Biochemist: A loop methionine sits among aromatic rings and arginines at this site on a bacterial plasmid stabilization protein.

The target sequence is: MIPYSFHPEAEAELVGAALFYESRMVGLGRAFATEVERTVSLIREHPDAGSPAGLPHRQMRVHRFPYSVVYRRDQESLLILAVAHQRRHPGYWRRRV

Our starting minibinder, 74 residues long, is: MAELTPEQREKVKAIMRRVAADPDEYTQAELEQMFADVGIDDPWSAIEQVRSDFADDEDVVYKVIHVLAADELQ

A model of the two together, with the target as the first chain:
Amino acid sequence: MIPYSFHPEAEAELVGAALFYESRMVGLGRAFATEVERTVSLIREHPDAGSPAGLPHRQMRVHRFPYSVVYRRDQESLLILAVAHQRRHPGYWRRRV
Amino acid sequence: MAELTPEQREKVKAIMRRVAADPDEYTQAELEQMFADVGIDDPWSAIEQVRSDFADDEDVVYKVIHVLAADELQ
Repeated sequence: MIPYSFHPEAEAELVGAALFYESRMVGLGRAFATEVERTVSLIREHPDAGSPAGLPHRQMRVHRFPYSVVYRRDQESLLILAVAHQRRHPGYWRRRV
Repeated sequence: MAELTPEQREKVKAIMRRVAADPDEYTQAELEQMFADVGIDDPWSAIEQVRSDFADDEDVVYKVIHVLAADELQ
């Protein structure tokens, strides 16, 4: 599978959302993290399957939760730019490098 | 939050089934008000208490949570 990394701010978004969900319901933060992990795995297997989010960026919805994984392909690797809540301003992550 | 009475449990489940049937028709604020109208001030705790009653259809729980968390921005 294609190598990947998380932008530090995307990792913070993942952790923050997982903590929020776990604080509301035991096991829900783990469920969220599992669905994000599954989404990243799908992206790694099919990098072109995500919806355009302003090229070169793409996004893939996280199953069951109001989040998308925003990513771009840098030649032979992937950068996960955001774990973005659906209500955030579109493209707020565009300055992440 | 205190344990839900049997009457409260049935009202919570009825709300959850209605919302899950068409989650796009409801905002977070509307869902919170539906719970408040039946005396529930903590929807998250109420949903947790009835969660096991949806073990054979857990998508109901996730559809409701999707609506309830729709405005959770930081």

How do they meet?

Structural biologist: That methionine, target Met25, lies against the binder's third and fourth helices. The fourth also reaches target Arg64, Phe65 and Pro66, while the binder's tail runs past target Phe20, His85, Arg87 and Arg88. All structures and binding effects here are computed, not measured.

Biochemist: Trial 1 is Glu48→Leu + Asp71→Tyr. Glu48, in helix 3, rests on target Met25, and Asp71, in the tail, forms a salt bridge with target Arg87. What happens?

Structural biologist: The pair is predicted to be severely damaging, leaving no reliable binding mode. Losing the charge opposite Arg87 is a plausible cause, though the mutations aren't separated.

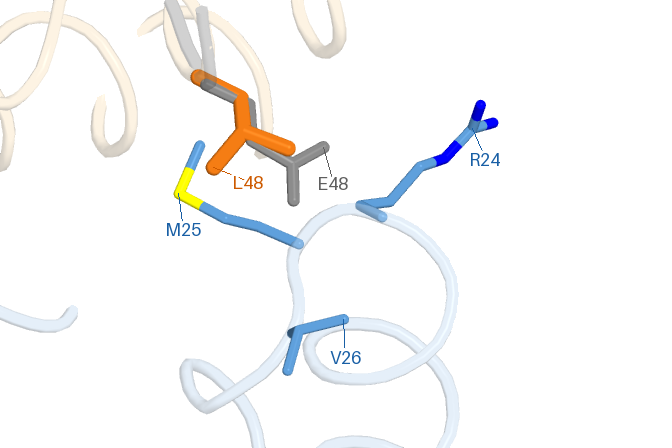
Glu48→Leu beside target Arg24, Met25 and Val26, with the old side chain gray, the new one orange and target residues blue. Only one of the repeated predictions is pictured each time, with dashes for its possible hydrogen bonds; a bond that most other predictions lack is treated as absent in the text.

Biochemist: Trial 2 is Ile47→Met + Arg51→Ile. Both original residues contact target Met25 from helix 3.

Structural biologist: This is a poorer predicted binder. Met47 keeps the contact, but Ile51 only grazes Met25. Binder Ile65 also loses Met25, and binder His66 loses target Phe65. Reshaping the surface around the methionine may loosen the neighboring helix's fit.

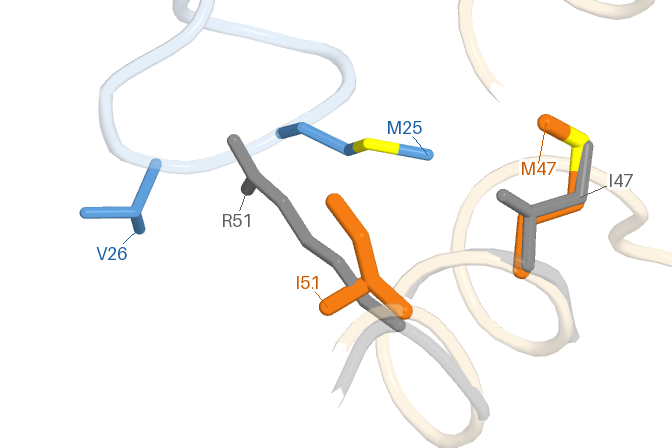
Ile47→Met + Arg51→Ile near target Met25 and Val26.

Biochemist: What about trial 3, Trp44→Glu + Leu73→Tyr? Trp44, in helix 3, lies against target Arg24, and the tail's Leu73 touches target His85, Arg87 and Arg88.

Structural biologist: It is expected to reduce affinity sharply, and the binder can't be placed with confidence. Glutamate could in principle pair with arginine, but it lacks tryptophan's broad face. Either mutation could be responsible.

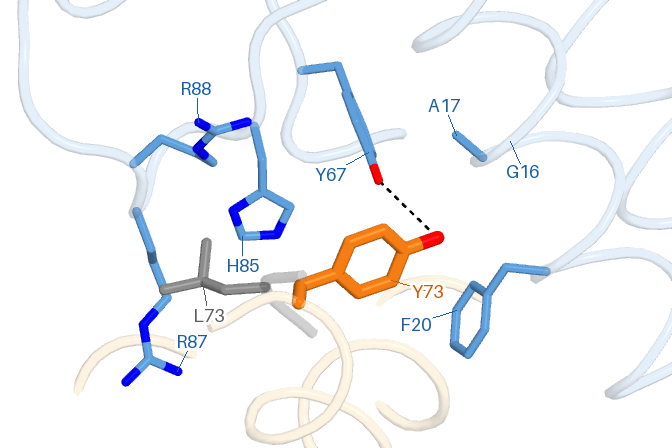
Leu73→Tyr amid target residues including Phe20, His85, Arg87 and Arg88.

Biochemist: Trial 4 changes helix 4 with Glu58→Arg + Ile65→Val. Glu58 just brushes target Arg64, while Ile65 sits against target Met25 and Leu28.

Structural biologist: The combination is computed to be highly unfavorable, with no convincing complex. Valine offers less hydrophobic surface, and arginine brings a like charge toward Arg64, so both could contribute.

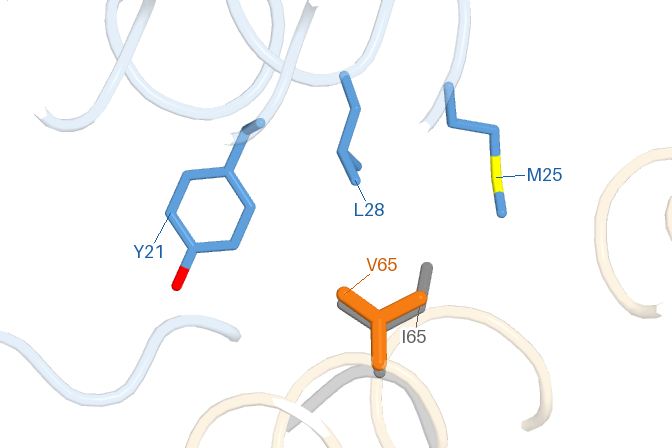
Ile65→Val, laid onto the earlier design's pose, with target Tyr21, Met25 and Leu28.

Biochemist: Trial 5 takes Glu58→Arg alone, at that glancing contact with target Arg64.

Structural biologist: It is a far poorer predicted binder, again without a dependable pose. Repulsion from Arg64 is the likely reason. Since this mutation suffices, trial 4 tells us little about valine at binder position 65.

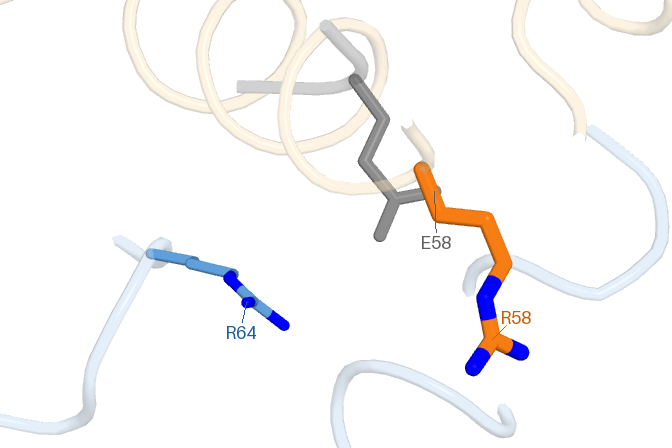
Glu58→Arg next to target Arg64.

Biochemist: Trial 6 is Tyr62→Lys. This helix 4 tyrosine lies against target Arg64 and Phe65.

Structural biologist: Lysine is predicted to be very damaging, and no clear docking arrangement emerges. It removes an aromatic surface and puts positive charge near an arginine, probably a double penalty.

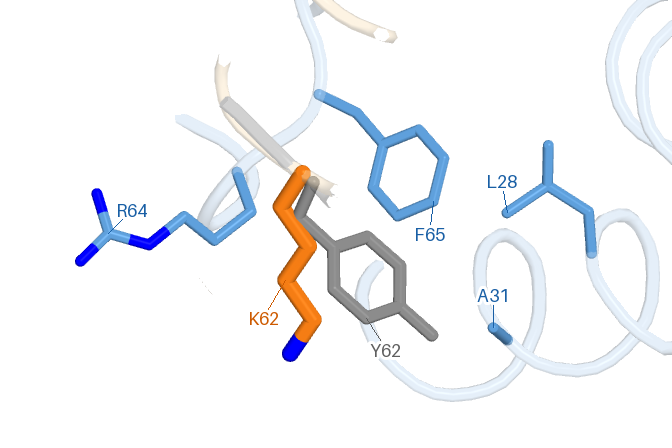
Tyr62→Lys with target Leu28, Ala31, Arg64 and Phe65.

Biochemist: Trial 7 is Glu48→Gln + Leu73→Phe. Glu48 touches target Met25, and Leu73 meets target His85, Arg87 and Arg88.

Structural biologist: Together they are expected to enhance affinity, and both enter the working design. Gln48 stays on Met25, while Phe73 contacts target Ala17, Phe20, Tyr67 and His85. Binder Ala69 gains target Phe20, and binder His66 loses target Phe65 but hydrogen-bonds to target Gln86. The ring may suit that largely aromatic patch, though glutamine could share the credit.

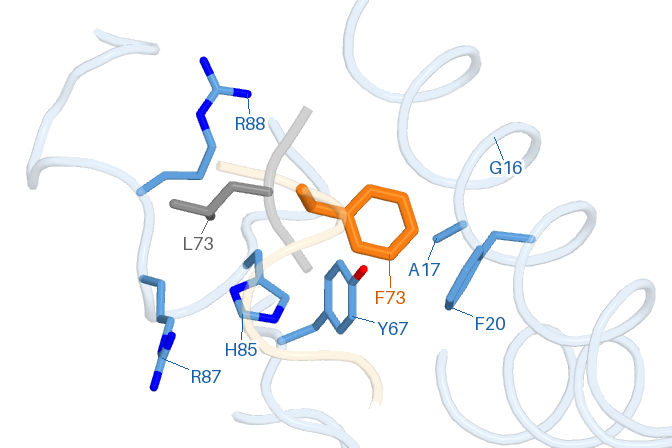
Leu73→Phe amid target residues including Ala17, Phe20, Tyr67 and His85.

Biochemist: From there, trial 8 makes Gln48→Ser + Ala69→Val. Gln48 contacts target Met25, and Ala69, ending helix 4, contacts target Phe20.

Structural biologist: That is computed to be strongly unfavorable. Ser48 retains Met25 and Val69 touches target Phe20 and Tyr21, but binder Ile65 loses Met25 and binder Phe73 loses Phe20. The branched valine may wedge its neighbors away, although serine's part is unresolved.

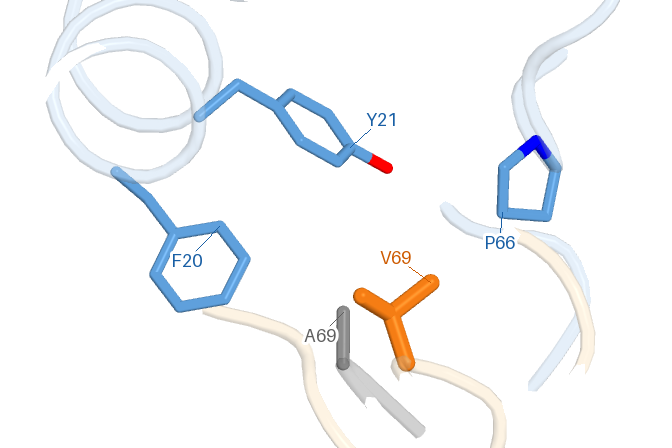
Ala69→Val beside target Phe20, Tyr21 and Pro66.

Biochemist: How does trial 9 fare? It is Trp44→Gln alone, replacing the ring against target Arg24.

Structural biologist: Predicted affinity is greatly reduced, and no trustworthy pose remains. This isolates the tryptophan, whose flat ring probably gives arginine a surface that a smaller polar side chain can't supply.

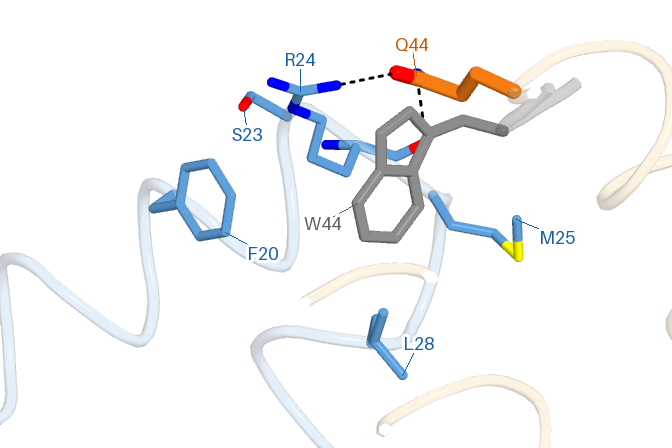
Trp44→Gln with target Phe20, Ser23, Arg24, Met25 and Leu28.

Biochemist: Trial 10 is Glu58→Ala + Ala69→Met. In the working design, Glu58 forms a salt bridge with target Arg64, and Ala69 rests on target Phe20.

Structural biologist: The result is a much poorer predicted binder whose placement is uncertain. It removes a charge partner and adds bulk where space may be tight, and either could explain it.

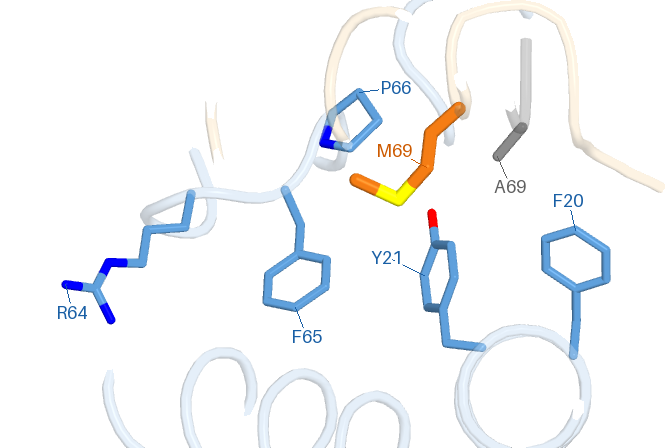
Ala69→Met with target Phe20, Tyr21, Arg64, Phe65 and Pro66.

Biochemist: Trial 11 is His66→Asn, in helix 4. The histidine touches target Pro66 and hydrogen-bonds to target Gln86.

Structural biologist: Asparagine is predicted to be advantageous and joins the working design. It keeps the Pro66 contact and hydrogen-bonds to the backbone of target Arg64 instead. A compact amide bonded to the main chain may seat the helix more precisely.

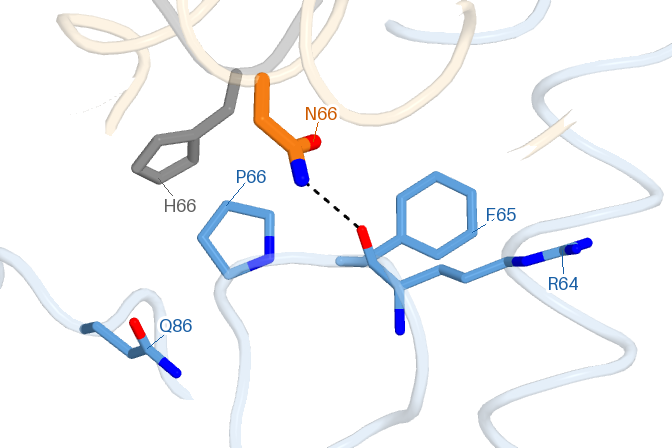
His66→Asn near target Arg64, Phe65, Pro66 and Gln86.

Biochemist: Trial 12 combines Arg51→Lys + Tyr62→Gly. Arg51 lies along target Met25, and Tyr62 now touches target Leu28, Arg64 and Phe65.

Structural biologist: These are expected to reduce affinity substantially. Lys51 scarcely reaches Met25, Gly62 has only a trace of contact with Arg64, and binder Ala69 loses target Phe20. Glycine removes the ring and tends to destabilize helices, so it is the likelier culprit, without clearing lysine.

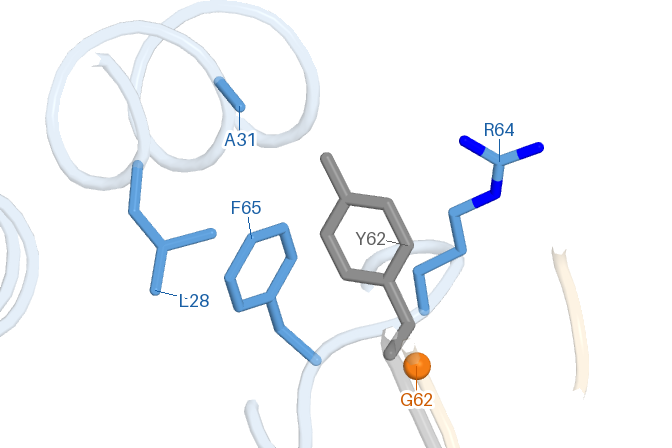
Tyr62→Gly opposite target Leu28, Ala31, Arg64 and Phe65.

Biochemist: Trial 13 is Gln74→Glu, at the binder's C terminus, where glutamine has no persistent target contact.

Structural biologist: It is predicted to be tolerated, with essentially no change, so the working design keeps glutamine. Glutamate finds no lasting partner either, which probably explains the indifference.

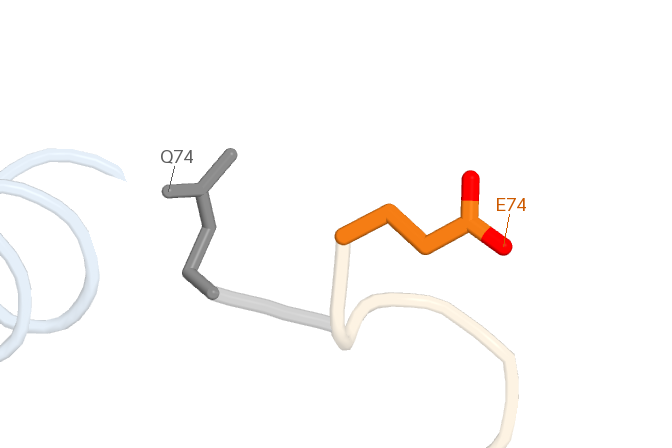
Gln74→Glu, with the old binder laid onto the new pose and no target residue near enough to draw.

Biochemist: Trial 14 revisits Tyr62→Lys in the current background, with the ring against target Leu28, Arg64 and Phe65.

Structural biologist: Once more it is computed to be highly unfavorable, with no credible binding mode. The mutations adopted since trial 6 apparently can't compensate for exchanging that ring for a positive charge.

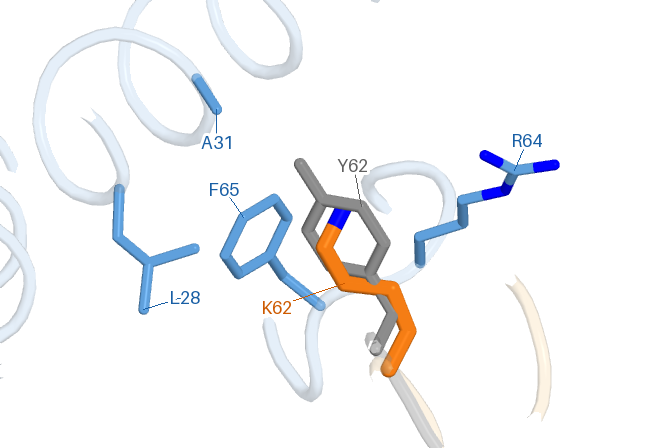
Tyr62→Lys beside target Leu28, Ala31, Arg64 and Phe65.

Biochemist: And trial 15, Gln48→Leu + Ile65→Glu? Both original residues touch target Met25, and Ile65 also meets target Leu28.

Structural biologist: This is a far poorer predicted binder. Leu48 holds Met25, but Glu65 hardly reaches it. Binder Ile47 loses Met25, binder Tyr62 loses target Phe65, and the salt bridge from binder Asp59 to target Arg64 goes. New contacts from binder Ala69 and Ala70 don't make up for that. Charge in a hydrophobic patch probably shifts the interface, though leucine isn't tested alone.

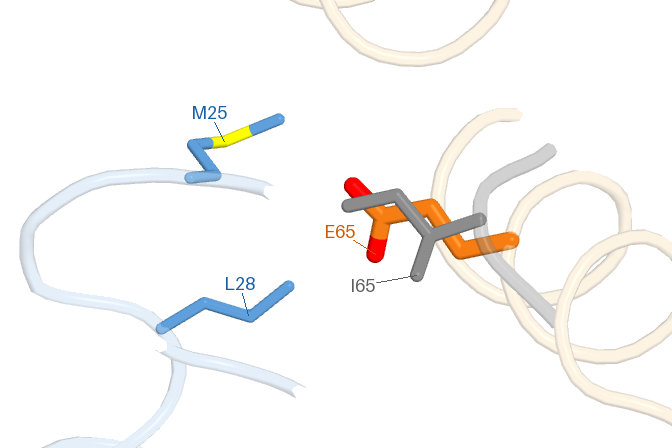
Ile65→Glu against target Met25 and Leu28.

Biochemist: Trial 16 alters the tail with Ala70→Tyr + Glu72→His. Ala70 makes a backbone hydrogen bond to target Arg87, and Glu72 leans on target Phe20.

Structural biologist: The pair is computed to be about neutral and isn't carried forward. Both contacts survive, Tyr70 adds packing against Arg87, and binder Gln74 gains a backbone hydrogen bond to target Arg88. The contacts don't explain why these additions bring no benefit.

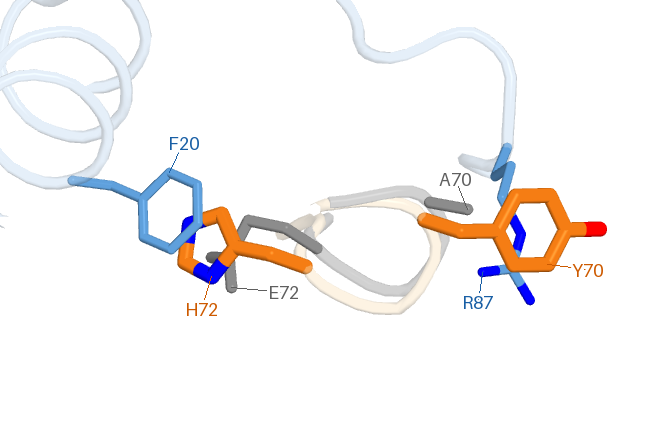
Ala70→Tyr + Glu72→His with target Phe20 and Arg87.

Biochemist: Trial 17 is Ile47→Gln, at a helix 3 contact with target Met25.

Structural biologist: Glutamine is predicted to be damaging. It only skims Met25, and binder Ile65 loses that residue too, although binder Trp44 picks up target Leu28. A polar amide is presumably a poorer neighbor for methionine than a branched hydrocarbon.

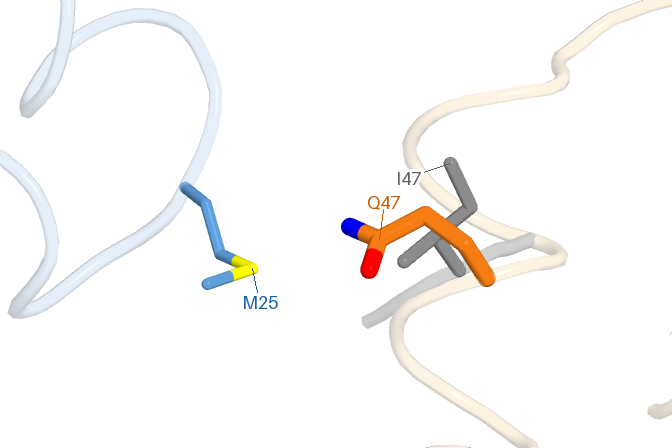
Ile47→Gln beside target Met25.

Biochemist: Trial 18 is Tyr62→Phe + Asn66→Asp. Tyr62 contacts target Leu28, Arg64 and Phe65, while Asn66 touches target Pro66 and bonds to the Arg64 backbone.

Structural biologist: This is expected to reduce affinity. Phe62 preserves the ring's contacts, while Asp66 keeps Pro66 but loses the hydrogen bond. Binder Glu58 gains packing against Arg64, but binder Asp59 and Asp71 lose their salt bridges to target Arg64 and Arg87. Aspartate's inability to donate a hydrogen bond may be the cause, though the missing tyrosine hydroxyl could also matter.

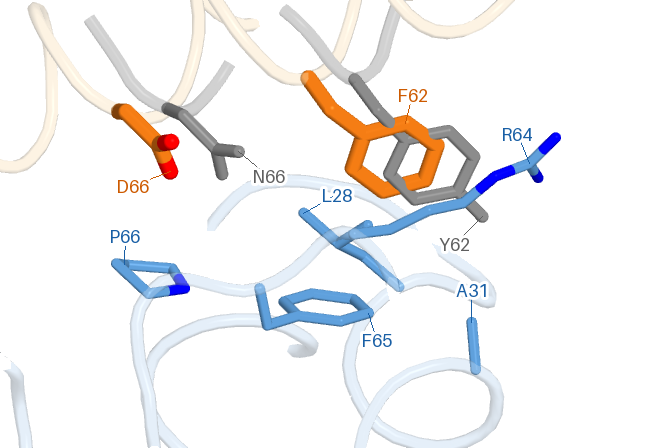
Tyr62→Phe + Asn66→Asp with target Leu28, Ala31, Arg64, Phe65 and Pro66.

Biochemist: Trial 19 is Phe73→Leu + Gln74→Leu. In the working design, Phe73 now lies against target His85 and Arg87, and Gln74 has no stable partner.

Structural biologist: The pair is computed to be favorable, and both mutations are kept. Leu73 settles against target Ala17 and Phe20, while Leu74 takes over His85 and Arg87 and makes a backbone hydrogen bond to target Arg88. Adjacent leucines seem to cover both patches at once, though neither can be credited alone.

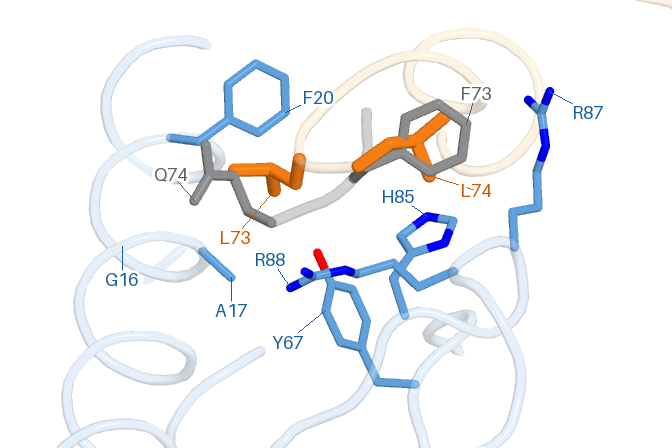
Phe73→Leu + Gln74→Leu amid target residues including Ala17, Phe20, His85, Arg87 and Arg88.

Biochemist: Which design comes out best overall?

Structural biologist: The one from trial 19, a far better predicted binder than the start, with a confidently modelled interface. It carries Glu48→Gln + His66→Asn + Gln74→Leu, and position 73 is back to leucine.

Its sequence is: MAELTPEQREKVKAIMRRVAADPDEYTQAELEQMFADVGIDDPWSAIQQVRSDFADDEDVVYKVINVLAADELL

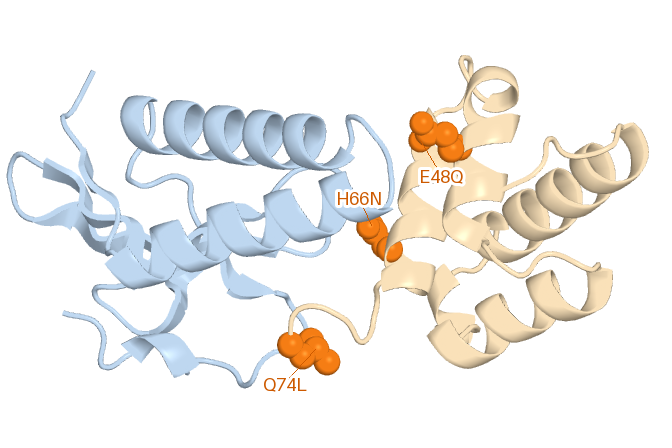
The whole final complex, with the target pale blue, the binder pale orange and side chains that differ from the start as orange spheres.

Biochemist: So what does this target want from a binder?

Structural biologist: The predictions favor a snug, largely nonpolar surround for target Met25, built from binder Ile47 and Ile65 with Gln48 and Arg51 alongside. They favor aromatic rings at binder positions 44 and 62, with tryptophan against target Arg24 and tyrosine against target Arg64 and Phe65.

On the polar side, they favor acidic binder residues at 58 and 59 facing target Arg64 and at 71 facing target Arg87, plus asparagine at 66 to reach the target backbone. Paired mutations suggest keeping binder position 69 small and making 73 and 74 hydrophobic, spanning target Ala17, Phe20, His85 and Arg87. Binder positions 70 and 72 look more permissive.

They argue against positive charge at binder positions 58 or 62, removing the ring at 44 or 62, and a polar residue at 47. With less certainty, since those mutations come in pairs, they also disfavor negative charge at 65 or 66 and extra bulk at 69.